# Substitutions in an antibody Fv modelled against a DUF192 protein

The surface covered by the binder lay on the strands and adjoining loops of a DUF192 domain-containing protein from Halobacteria. It combined exposed leucine and tryptophan side chains with small polar residues, accessible backbone groups and several charges. All structures and effects described here were computed, and none was confirmed by experiment.

Target sequence: MQLVHENRPIASTVEFADSFFEQSRGLMFRRSVPDDYALVFRFDEAERRSLHMLFVPFPIDALWIVDGEVTKHARLSGWTGLGWGTADTIVELPAGAADGVEEGDSVELVE

Starting Fv sequence: VH: QITLKESGPTLVKPTQTLTLTCTVSGFSLTRNNVHWIRQPPGKALEWLGVIIEDGVKLYNAAFMSRLTITKDNSKNQVVLTMNNMDPVDTATYYCARNHDESGALAYWGQGTLVTVSS VL: DIQMTQSPSSLSASVGDRVTITCKASQDIYNYLAWYQQKPGKAPKLLIYDATNRATGVPDRFSGSGYGTDFTFTISSLQPEDIATYFCQQHHGTPFTFGQGTKLEIK

Here is the predicted structure of the unmutated complex.
């Protein structure tokens, strides 16, 4: 499974945070993630959603997505980063992995 | 009709604990976060901390040892507790909510002046 | 902590003048910067978020520009009701930090 932007994979190691506990933990307490990694959060409804970087010691790229379209793209600093956007899906990637992804662009999960 | 309102004592003695309540209306604390900010007379604003919709709290490290932020979602209340008050803590205290898609603070309470004096 | 250095500290201008205020961050904050207006005895009012976006209901004479570390706030034609203190705020990382402010007066 790959996360794809404009026919290019931006992540090839895709993990889902589907349970309440997985979503609460997110990337907390990890030292690092692979360069081709994405953590995908899926929700029933598009809502305003916050991201925090407490206990996440590395920077990330974050995408807020509604119906497959990016509504917000943010670079979040390790430990201190905070971000906000409207999403039914959130994707967290290593910092730099979402370079070139703009608000309004489509992003897809493909097998 | 998004509103925030600070309430609590206006006079506190040195070493006492300050407790302020922010009562919110027009939005749910389960889906939004609330910041506390203060402004000493004639000085710049100072961000104190935030409580996130899921209950996570992020504090300014300068105040972390004596600052607690809590909330009650069903009462629409966010509570600031600051221990060991000192005259330098005299300030107008605000609660605020950020913009829907930005960390900019779009909605502010009217503020409450807290004077710390013997 | 990210320091926000604002200039000038005070400014006197005539109605109809173009007013420019600058804000410099001690490190890259991308576009995570807001501008506020504060009148005496009142809470701050958000004017500009994410460096360039006017908040709802804010007149188009107010604008912001910049990216990275250097940011500019402009009032294109000063009005009497614009007498206030203006300040910037970064929201790139905690603690959120504010400039010291620019007191704007009408000549």
């Amino acid at each position: 499974m790959q996360l794809v932007h404009e026919n290019r994979p931006i992540a090839s190691t895709v993990e889902f945070a589907d349970s309440f506990f997985e979503q609460s933990r997110g990337l907390m307490f990890r030292r690092s993630v692979p360069d081709d990694y994405a953590l995908v959060f899926r929700f029933d409804e598009a809502e305003r959603r916050s991201l925090h970087m407490l206990f996440v010691p590395f920077p990330i790229d974050a995408l807020w997505i509604v119906d497959g379209e990016v509504t917000k793209h943010a670079r979040l600093s390790g430990w201190t980063g905070l971000g906000w956007g409207t999403a039914d899906t959130i994707v967290e990637l290593p910092a730099g992995a979402a370079d070139g992804v703009e608000e309004g662009d489509s992003v897809e999960l493909v097998e | 009709q998004i509103t925030l309102k600070e309430s609590g004592p206006t006079l506190v003695k040195p070493t006492q604990t300050l407790t302020l309540t922010c009562t919110v209306s027009g939005f749910s604390l389960t889906r939004n976060n609330v910041h506390w900010i203060r402004q000493p007379p004639g000085k710049a604003l100072e961000w104190l901390g935030v409580i996130i919709e899921d209950g996570v709290k992020l504090y300014n490290a300068a105040f972390m040892s004596r600052l607690t932020i809590t909330k009650d979602n069903s009462k629409n209340q966010v509570v600031l507790t600051m221990n060991n008050m000192d005259p330098v803590d005299t300030a107008t205290y605000y609660c605020a909510r950020n913009h829907d898609e930005s960390g900019a603070l779009a909605y502010w309470g009217q503020g409450t002046l807290v004077t710390v004096s013997s | 902590d990210i320091q926000m250095t604002q200039s000038p500290s005070s400014l006197s201008a005539s109605v109809g003048d173009r007013v420019t205020i600058t804000c410099k961050a001690s490190q890259d904050i991308y576009n995570y910067l807001a501008w506020y207006q504060q009148k005496p005895g009142k809470a701050p009012k958000l004017l500009i978020y994410d460096a360039t976006n006017r908040a709802t209901g804010v007149p188009d004479r107010f604008s912001g520009s910049g990216y990275g570390t250097d940011f500019t706030f402009t009032i294109s034609s000063l009005q009497p009701e614009d007498i206030a203190t203006y300040f910037c705020q970064q929201h790139h990382g905690t603690p959120f930090t504010f400039g010291q402010g620019t007191k704007l007066e009408i000549k």

Residues were numbered sequentially along each chain, without an antibody numbering scheme. In the starting model, heavy-chain L58 and light-chain T94 and F96 rested against target L82, while heavy-chain N98 and light-chain F96 met target W84. Heavy-chain R31 and D100 and light-chain D50 formed salt bridges with target E47, R48 and K72, respectively. Each candidate was compared with the parent sequence, meaning the best design up to that point.

## Heavy-chain N32D

With heavy-chain N32D, affinity for the target was predicted to stay about level. This CDR-H1 position went from grazing target R48 to forming a salt bridge with it, but heavy-chain N33 lost its hydrogen bond to target S50. The two changes may have cancelled, and the substitution was not retained.

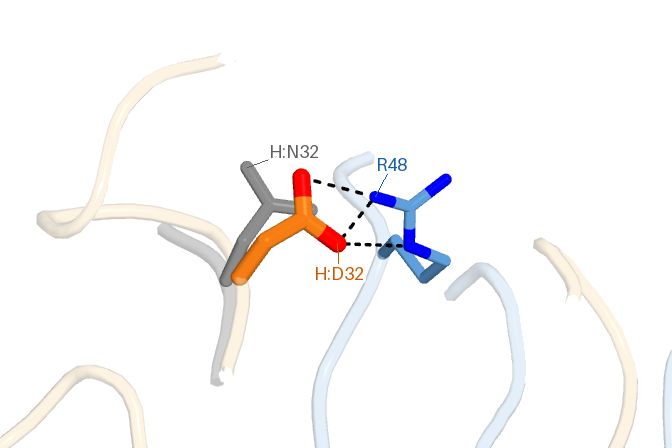
Heavy-chain N32D beside target R48, with the old side chain in gray, the new one in orange and the target residue in blue. Here and below, any dashes link polar atoms that lie close in one sampled model; the discussion ignores those that don't recur across predictions.

## Heavy-chain V50L/V56N/E101T

Predicted affinity following heavy-chain V50L/V56N/E101T was roughly maintained, and the parent sequence stood. In CDR-H2, position 50 still only brushed target L82, while position 56 exchanged packing for a hydrogen bond at target H52, which heavy-chain I52 now also contacted. Against this, heavy-chain position 101 lost a hydrogen bond to target T86, and heavy-chain N33 and E53 each lost one to target S50.

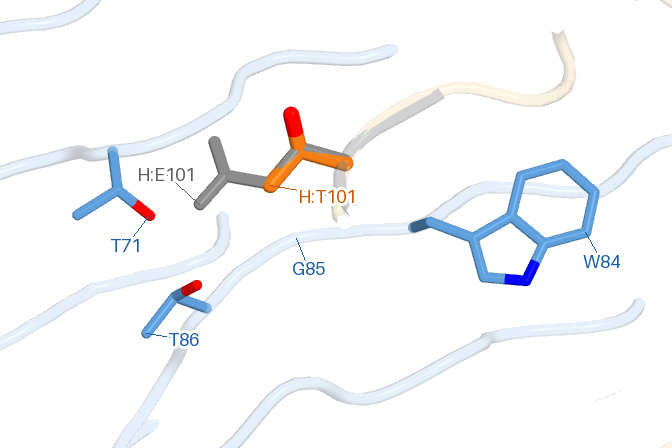
Heavy-chain E101T with target T71, W84, G85 and T86.

## Heavy-chain E101Y/S102F and light-chain T94L

The modelled consequence of heavy-chain E101Y/S102F with light-chain T94L was a large loss in complex formation, and the candidate was dropped. Previously, heavy-chain E101 had hydrogen-bonded to target K72 and T86, heavy-chain S102 had skimmed target W84, and light-chain T94 had engaged target T80 and L82. The candidate could not be placed reliably, so no single substitution could be blamed.

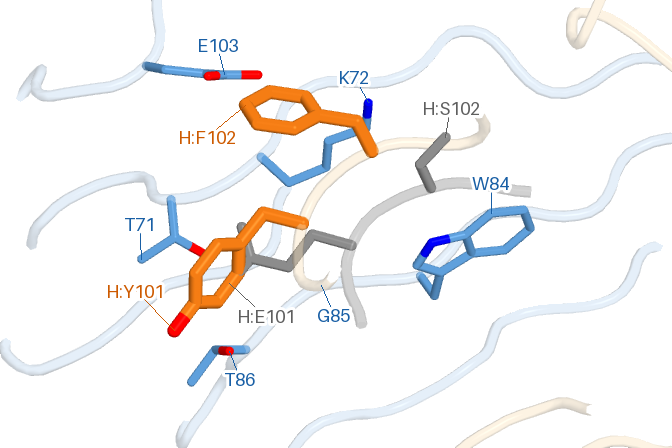
Heavy-chain E101Y/S102F with target K72, W84, G85, T86 and nearby residues.

## Heavy-chain I52W/E53R/E101Y

Heavy-chain I52W/E53R/E101Y left computed affinity about unchanged and was not kept. In CDR-H2, tryptophan spread across target S50, L51, H52, L82 and W84, where isoleucine had made little contact. Arginine traded the hydrogen bonds to target S50 for a salt bridge with target E47 and a bond to the target R48 backbone. Losses elsewhere may have offset this, as heavy-chain L58 left target L82 and heavy-chain Y101 kept only the backbone bond to target K72.

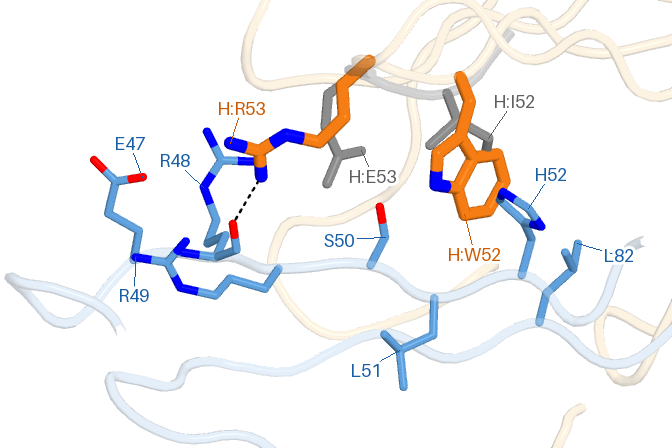
Heavy-chain I52W/E53R with target residues E47 to H52 and L82.

## Light-chain T94Y

Light-chain T94Y was expected to weaken binding severely and was rejected. The CDR-L3 threonine had lain against target L82 and shared a backbone-to-backbone hydrogen bond with target T80. With tyrosine, no dependable binding arrangement emerged. Such a close backbone approach plausibly left too little room for an aromatic ring.

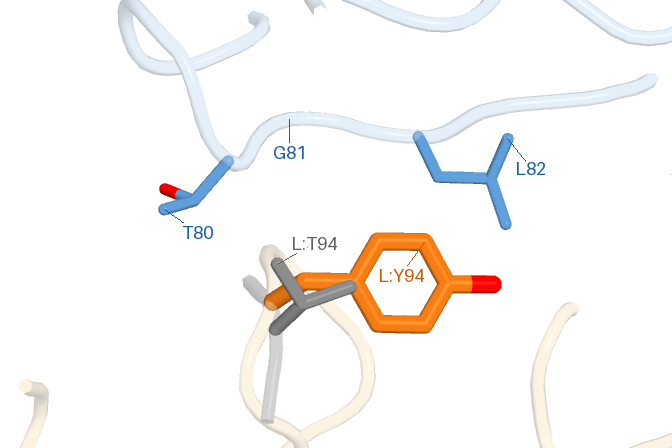
Light-chain T94Y with target T80, G81 and L82.

## Heavy-chain D54N

With heavy-chain D54N, predicted affinity hardly moved, and the parent sequence remained. Both side chains at this CDR-H2 position only grazed target H52, suggesting that the charge mattered little. Heavy-chain I52 gained contact with target H52, while heavy-chain N33 lost its bond to target S50.

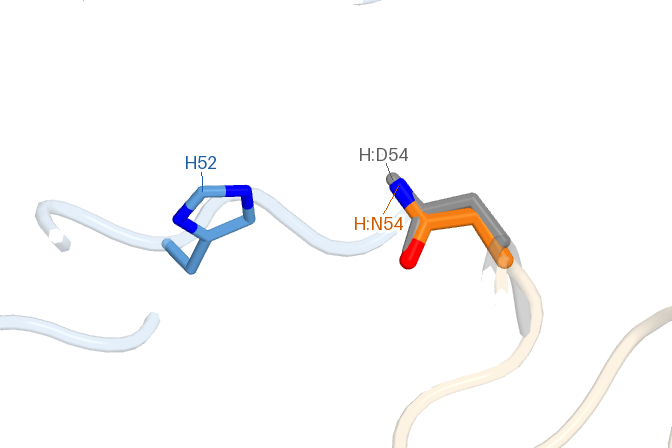
Heavy-chain D54N beside target H52.

## Heavy-chain N33Y/N98Y and light-chain D50W

Following heavy-chain N33Y/N98Y with light-chain D50W, predicted affinity fell far below that of the parent sequence, which was kept. The original residues had supplied, respectively, a hydrogen bond to target S50, packing against target W84 and a salt bridge with target K72. Three large aromatics may have crowded the interface while removing a charge pair, but the modelled complex was too uncertain to show this.

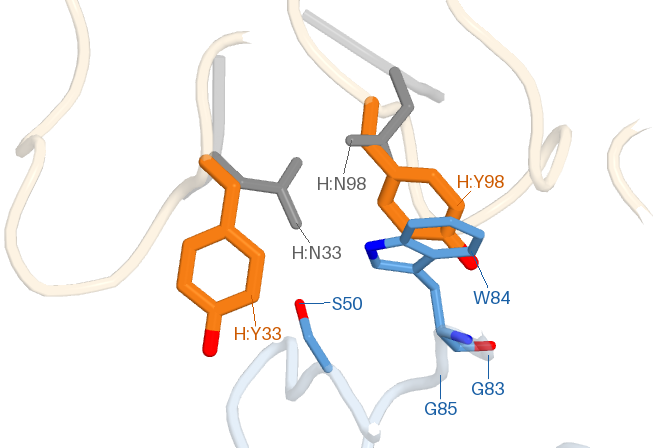
Heavy-chain N33Y/N98Y, laid onto the pose of the parent sequence, with target S50, G83, W84 and G85.

## Light-chain Y30F

Light-chain Y30F made no appreciable difference to modelled complex formation and was not adopted. Either ring at this CDR-L1 position lay against target R75, so the tyrosine hydroxyl appeared dispensable.

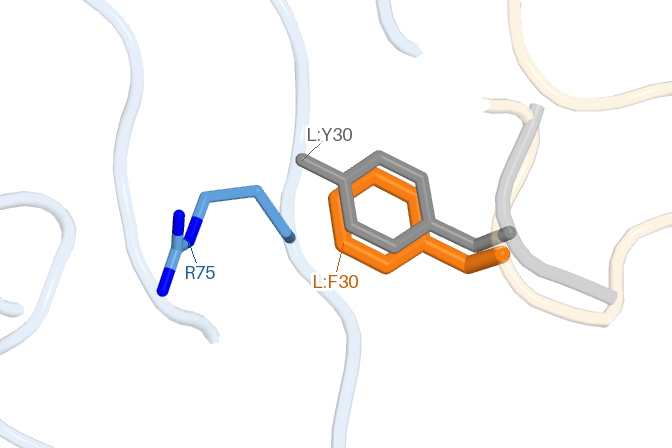
Light-chain Y30F beside target R75.

## Heavy-chain N33L

Heavy-chain N33L raised predicted affinity and entered the parent sequence. In CDR-H1, leucine replaced a hydrogen bond to target S50 with packing against both S50 and W84. Heavy-chain H99 and D100 gained backbone hydrogen bonds to target W84, and heavy-chain E53 settled against target S50, although light-chain F96 lost contact with the tryptophan. The benefit may have come from nonpolar contact together with better seating of CDR-H3.

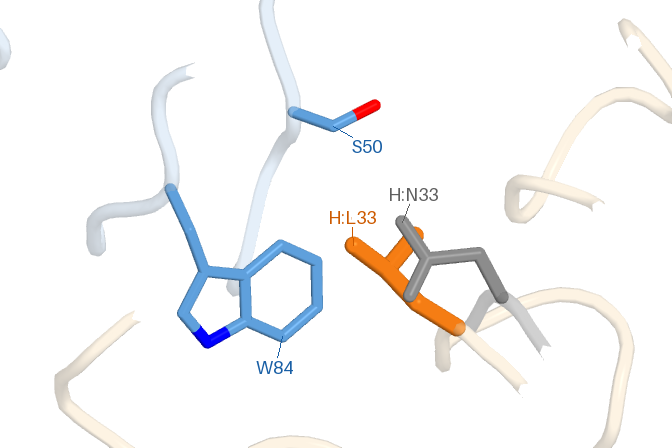
Heavy-chain N33L with target S50 and W84.

## Heavy-chain R31N/E53S and light-chain G93H

Heavy-chain R31N/E53S with light-chain G93H was expected to weaken binding greatly and was discarded. The shorter heavy-chain residues gave up the salt bridge with target E47 and the hydrogen bonds to target S50. The new light-chain histidine reached target S77, but neighbouring light-chain H92 lost its bond to that serine. The combined loss of polar contacts offered a likely explanation.

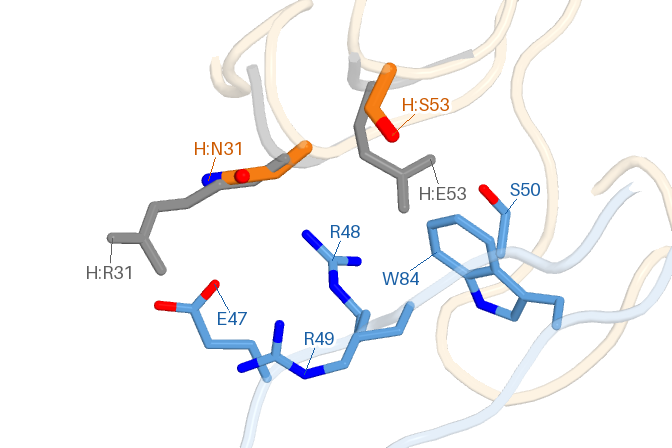
Heavy-chain R31N/E53S with target E47, R48, R49, S50 and W84.

## Heavy-chain E53Q and light-chain Y32E/H92Y

With heavy-chain E53Q and light-chain Y32E/H92Y, affinity was predicted to remain much the same, and the candidate was set aside. Glutamine kept a hydrogen bond to the target S50 side chain but not to its backbone. Light-chain E32 lost the tyrosine's hold on target H73 and A74, and light-chain Y92 leaned on target S77 instead of bonding to it. These contacts seemed to allow some variation.

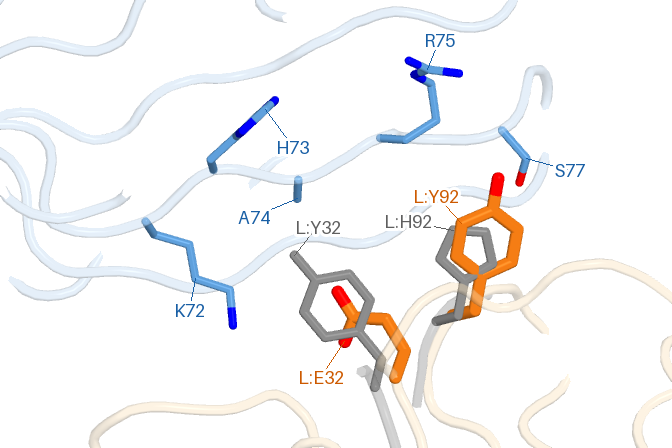
Light-chain Y32E/H92Y with target K72, H73, A74, R75 and S77.

## Heavy-chain I52L/G103M and light-chain G93A

Predicted affinity increased following heavy-chain I52L/G103M with light-chain G93A, and all three were carried forward. Each position had previously made only glancing contact. Heavy-chain L52 now fitted against target H52 and L82, and heavy-chain M103 in CDR-H3 covered target L82 and W84, while light-chain A93 remained marginal. Fuller burial of the hydrophobic patch was a plausible cause, although no substitution was tested alone.

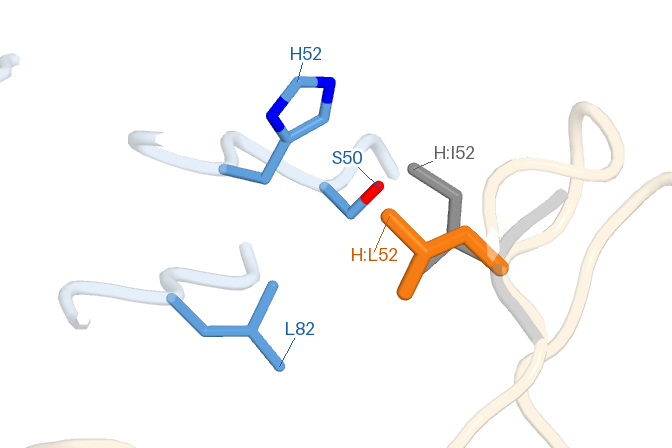
Heavy-chain I52L with target S50, H52 and L82.

## Heavy-chain L33N and light-chain Y32E/T94I

The computed consequence of heavy-chain L33N with light-chain Y32E/T94I was a gain in complex formation, making this the parent sequence. Light-chain I94, β-branched like threonine but nonpolar, preserved the backbone bond to target T80 and contact with target L82 while adding packing against T80. Light-chain E32 gave up target H73 and A74 and only brushed target R75.

The restored heavy-chain N33 still contacted target W84, and heavy-chain L52 took over the packing against target S50, which may have made leucine at position 33 unnecessary. The individual contributions could not be separated.

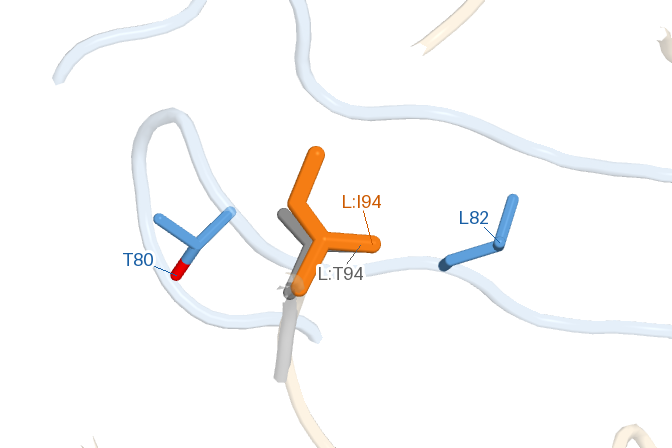
Light-chain T94I with target T80 and L82.

## Heavy-chain D100P and light-chain D50S/F96V

Heavy-chain D100P with light-chain D50S/F96V lowered predicted affinity and was not retained. The CDR-H3 proline still touched target R48 and kept the backbone bond to target W84, but could form no salt bridge. Light-chain S50 and V96 lost their respective contacts with target K72 and L82. The cost probably arose from some combination of lost charge pairing and reduced packing.

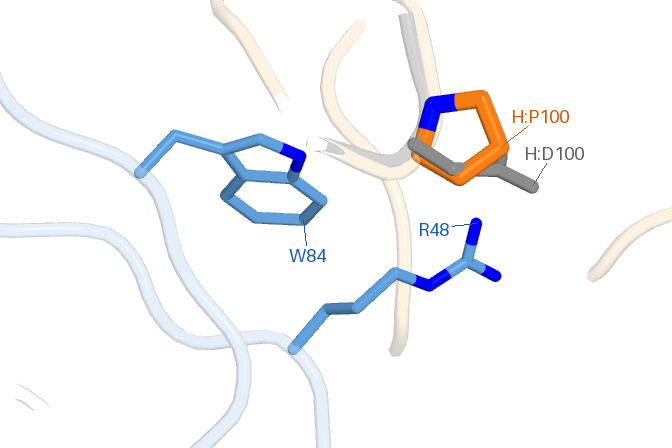
Heavy-chain D100P with target R48 and W84.

## Heavy-chain L52Y

Heavy-chain L52Y was expected to weaken binding sharply, so leucine stayed. Tyrosine lay along target S50, L51 and H52 and bonded to the L51 backbone, but both it and heavy-chain L58 lost contact with target L82. Size alone was an unlikely explanation, since tryptophan had been tolerated here in an earlier combination. That tryptophan had itself reached target L82, suggesting that uncovering this leucine was the more important change.

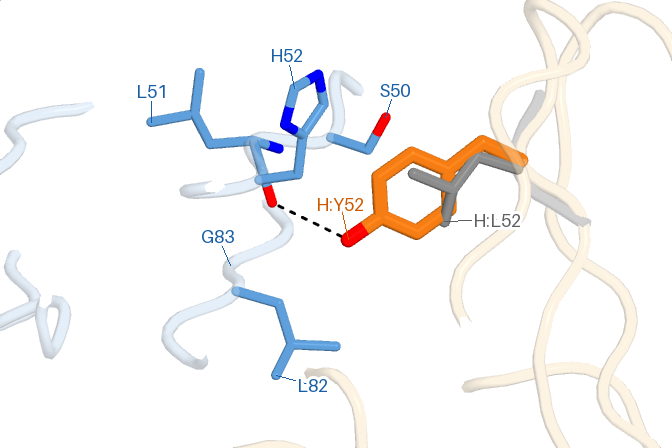
Heavy-chain L52Y with target S50, L51, H52, L82 and G83.

## Heavy-chain H99R and light-chain D50E/F96R

With heavy-chain H99R and light-chain D50E/F96R, affinity was predicted to decrease, and the parent sequence was unchanged. The respective contacts with target W84, K72 and L82 all survived. Light-chain R96 even added a hydrogen bond to the target L82 backbone, and heavy-chain E101 gained one to target T86. However, light-chain E50 approached the similarly charged target E103. This repulsion, or the placement of a charged arginine beside the hydrophobic patch, may have outweighed the new bonds.

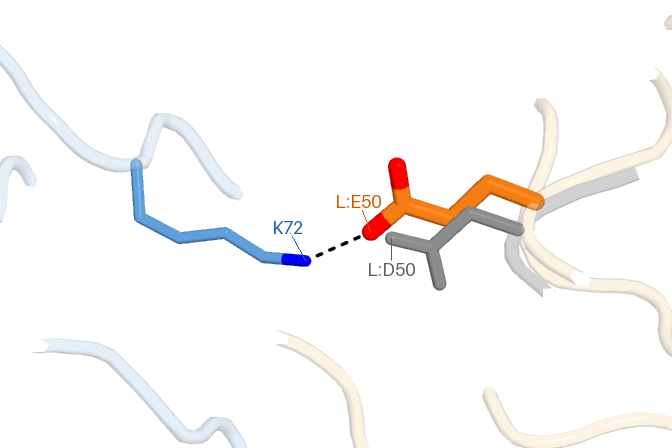
Light-chain D50E beside target K72.

## Heavy-chain R31N/L58E and light-chain I94L

Predicted affinity following heavy-chain R31N/L58E with light-chain I94L declined relative to the parent sequence, and the candidate was dropped. Heavy-chain N31 exchanged the salt bridge with target E47 for a backbone hydrogen bond to target R48. Heavy-chain E58 left target L82 and only skimmed target H52 and L54, as might be expected of a charge on a largely nonpolar surface.

Light-chain L94 reproduced the isoleucine's contacts, but heavy-chain L52 and light-chain A93 and F96 lost packing against target H52, T80 and L82, respectively. This wider loosening could not be assigned to one substitution.

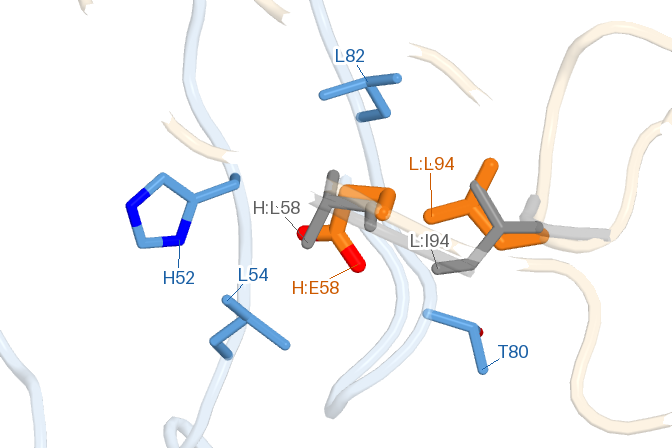
Light-chain I94L and heavy-chain L58E with target H52, L54, T80 and L82.

## The final design and the preferences of the target

The best design was the candidate formed by heavy-chain L33N with light-chain Y32E/T94I. It differed from the start by heavy-chain I52L/G103M and light-chain Y32E/G93A/T94I, since heavy-chain position 33 had returned to asparagine. Its interface was modelled with confidence, and its predicted binding was far better than that of the starting Fv.

Final Fv sequence: VH: QITLKESGPTLVKPTQTLTLTCTVSGFSLTRNNVHWIRQPPGKALEWLGVILEDGVKLYNAAFMSRLTITKDNSKNQVVLTMNNMDPVDTATYYCARNHDESMALAYWGQGTLVTVSS VL: DIQMTQSPSSLSASVGDRVTITCKASQDIYNELAWYQQKPGKAPKLLIYDATNRATGVPDRFSGSGYGTDFTFTISSLQPEDIATYFCQQHHAIPFTFGQGTKLEIK

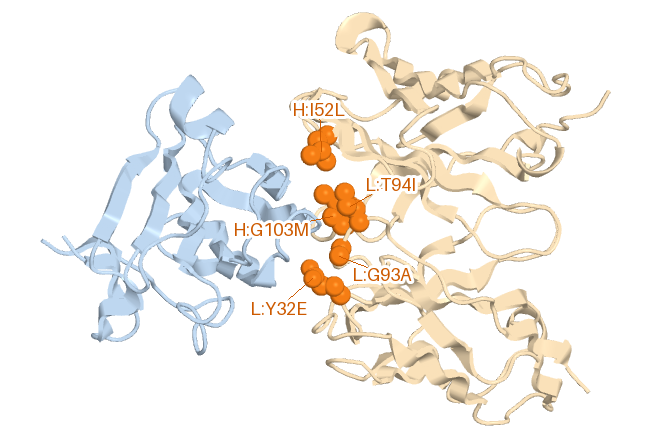
The whole final complex, with the target in pale blue, the binder in pale orange and the side chains that differ from the start as orange spheres.

Overall, the predictions favored nonpolar coverage of target L82 and W84. This came from aliphatic side chains at heavy-chain L52, L58 and M103 and light-chain I94, together with the ring of light-chain F96. Backbone hydrogen bonds ran from light-chain I94 to target T80 and from heavy-chain H99 and D100 to target W84.

Around this core, the favored designs kept complementary charges, with heavy-chain R31 facing target E47, heavy-chain D100 facing target R48 and light-chain D50 facing target K72. They also kept a side chain at heavy-chain position 53 long enough to hydrogen-bond to target S50. These positions were varied only in combinations, so their separate importance remained uncertain. Conservative changes at heavy-chain positions 32 and 54 and light-chain position 30 made little predicted difference.

The clearest substitutions to avoid were tyrosine at heavy-chain position 52 or light-chain position 94, each strongly disfavored on its own. Less directly, the predictions argued against introducing charge at heavy-chain position 58 or light-chain position 96, and favored keeping target L82 closely covered with the surrounding salt bridges intact.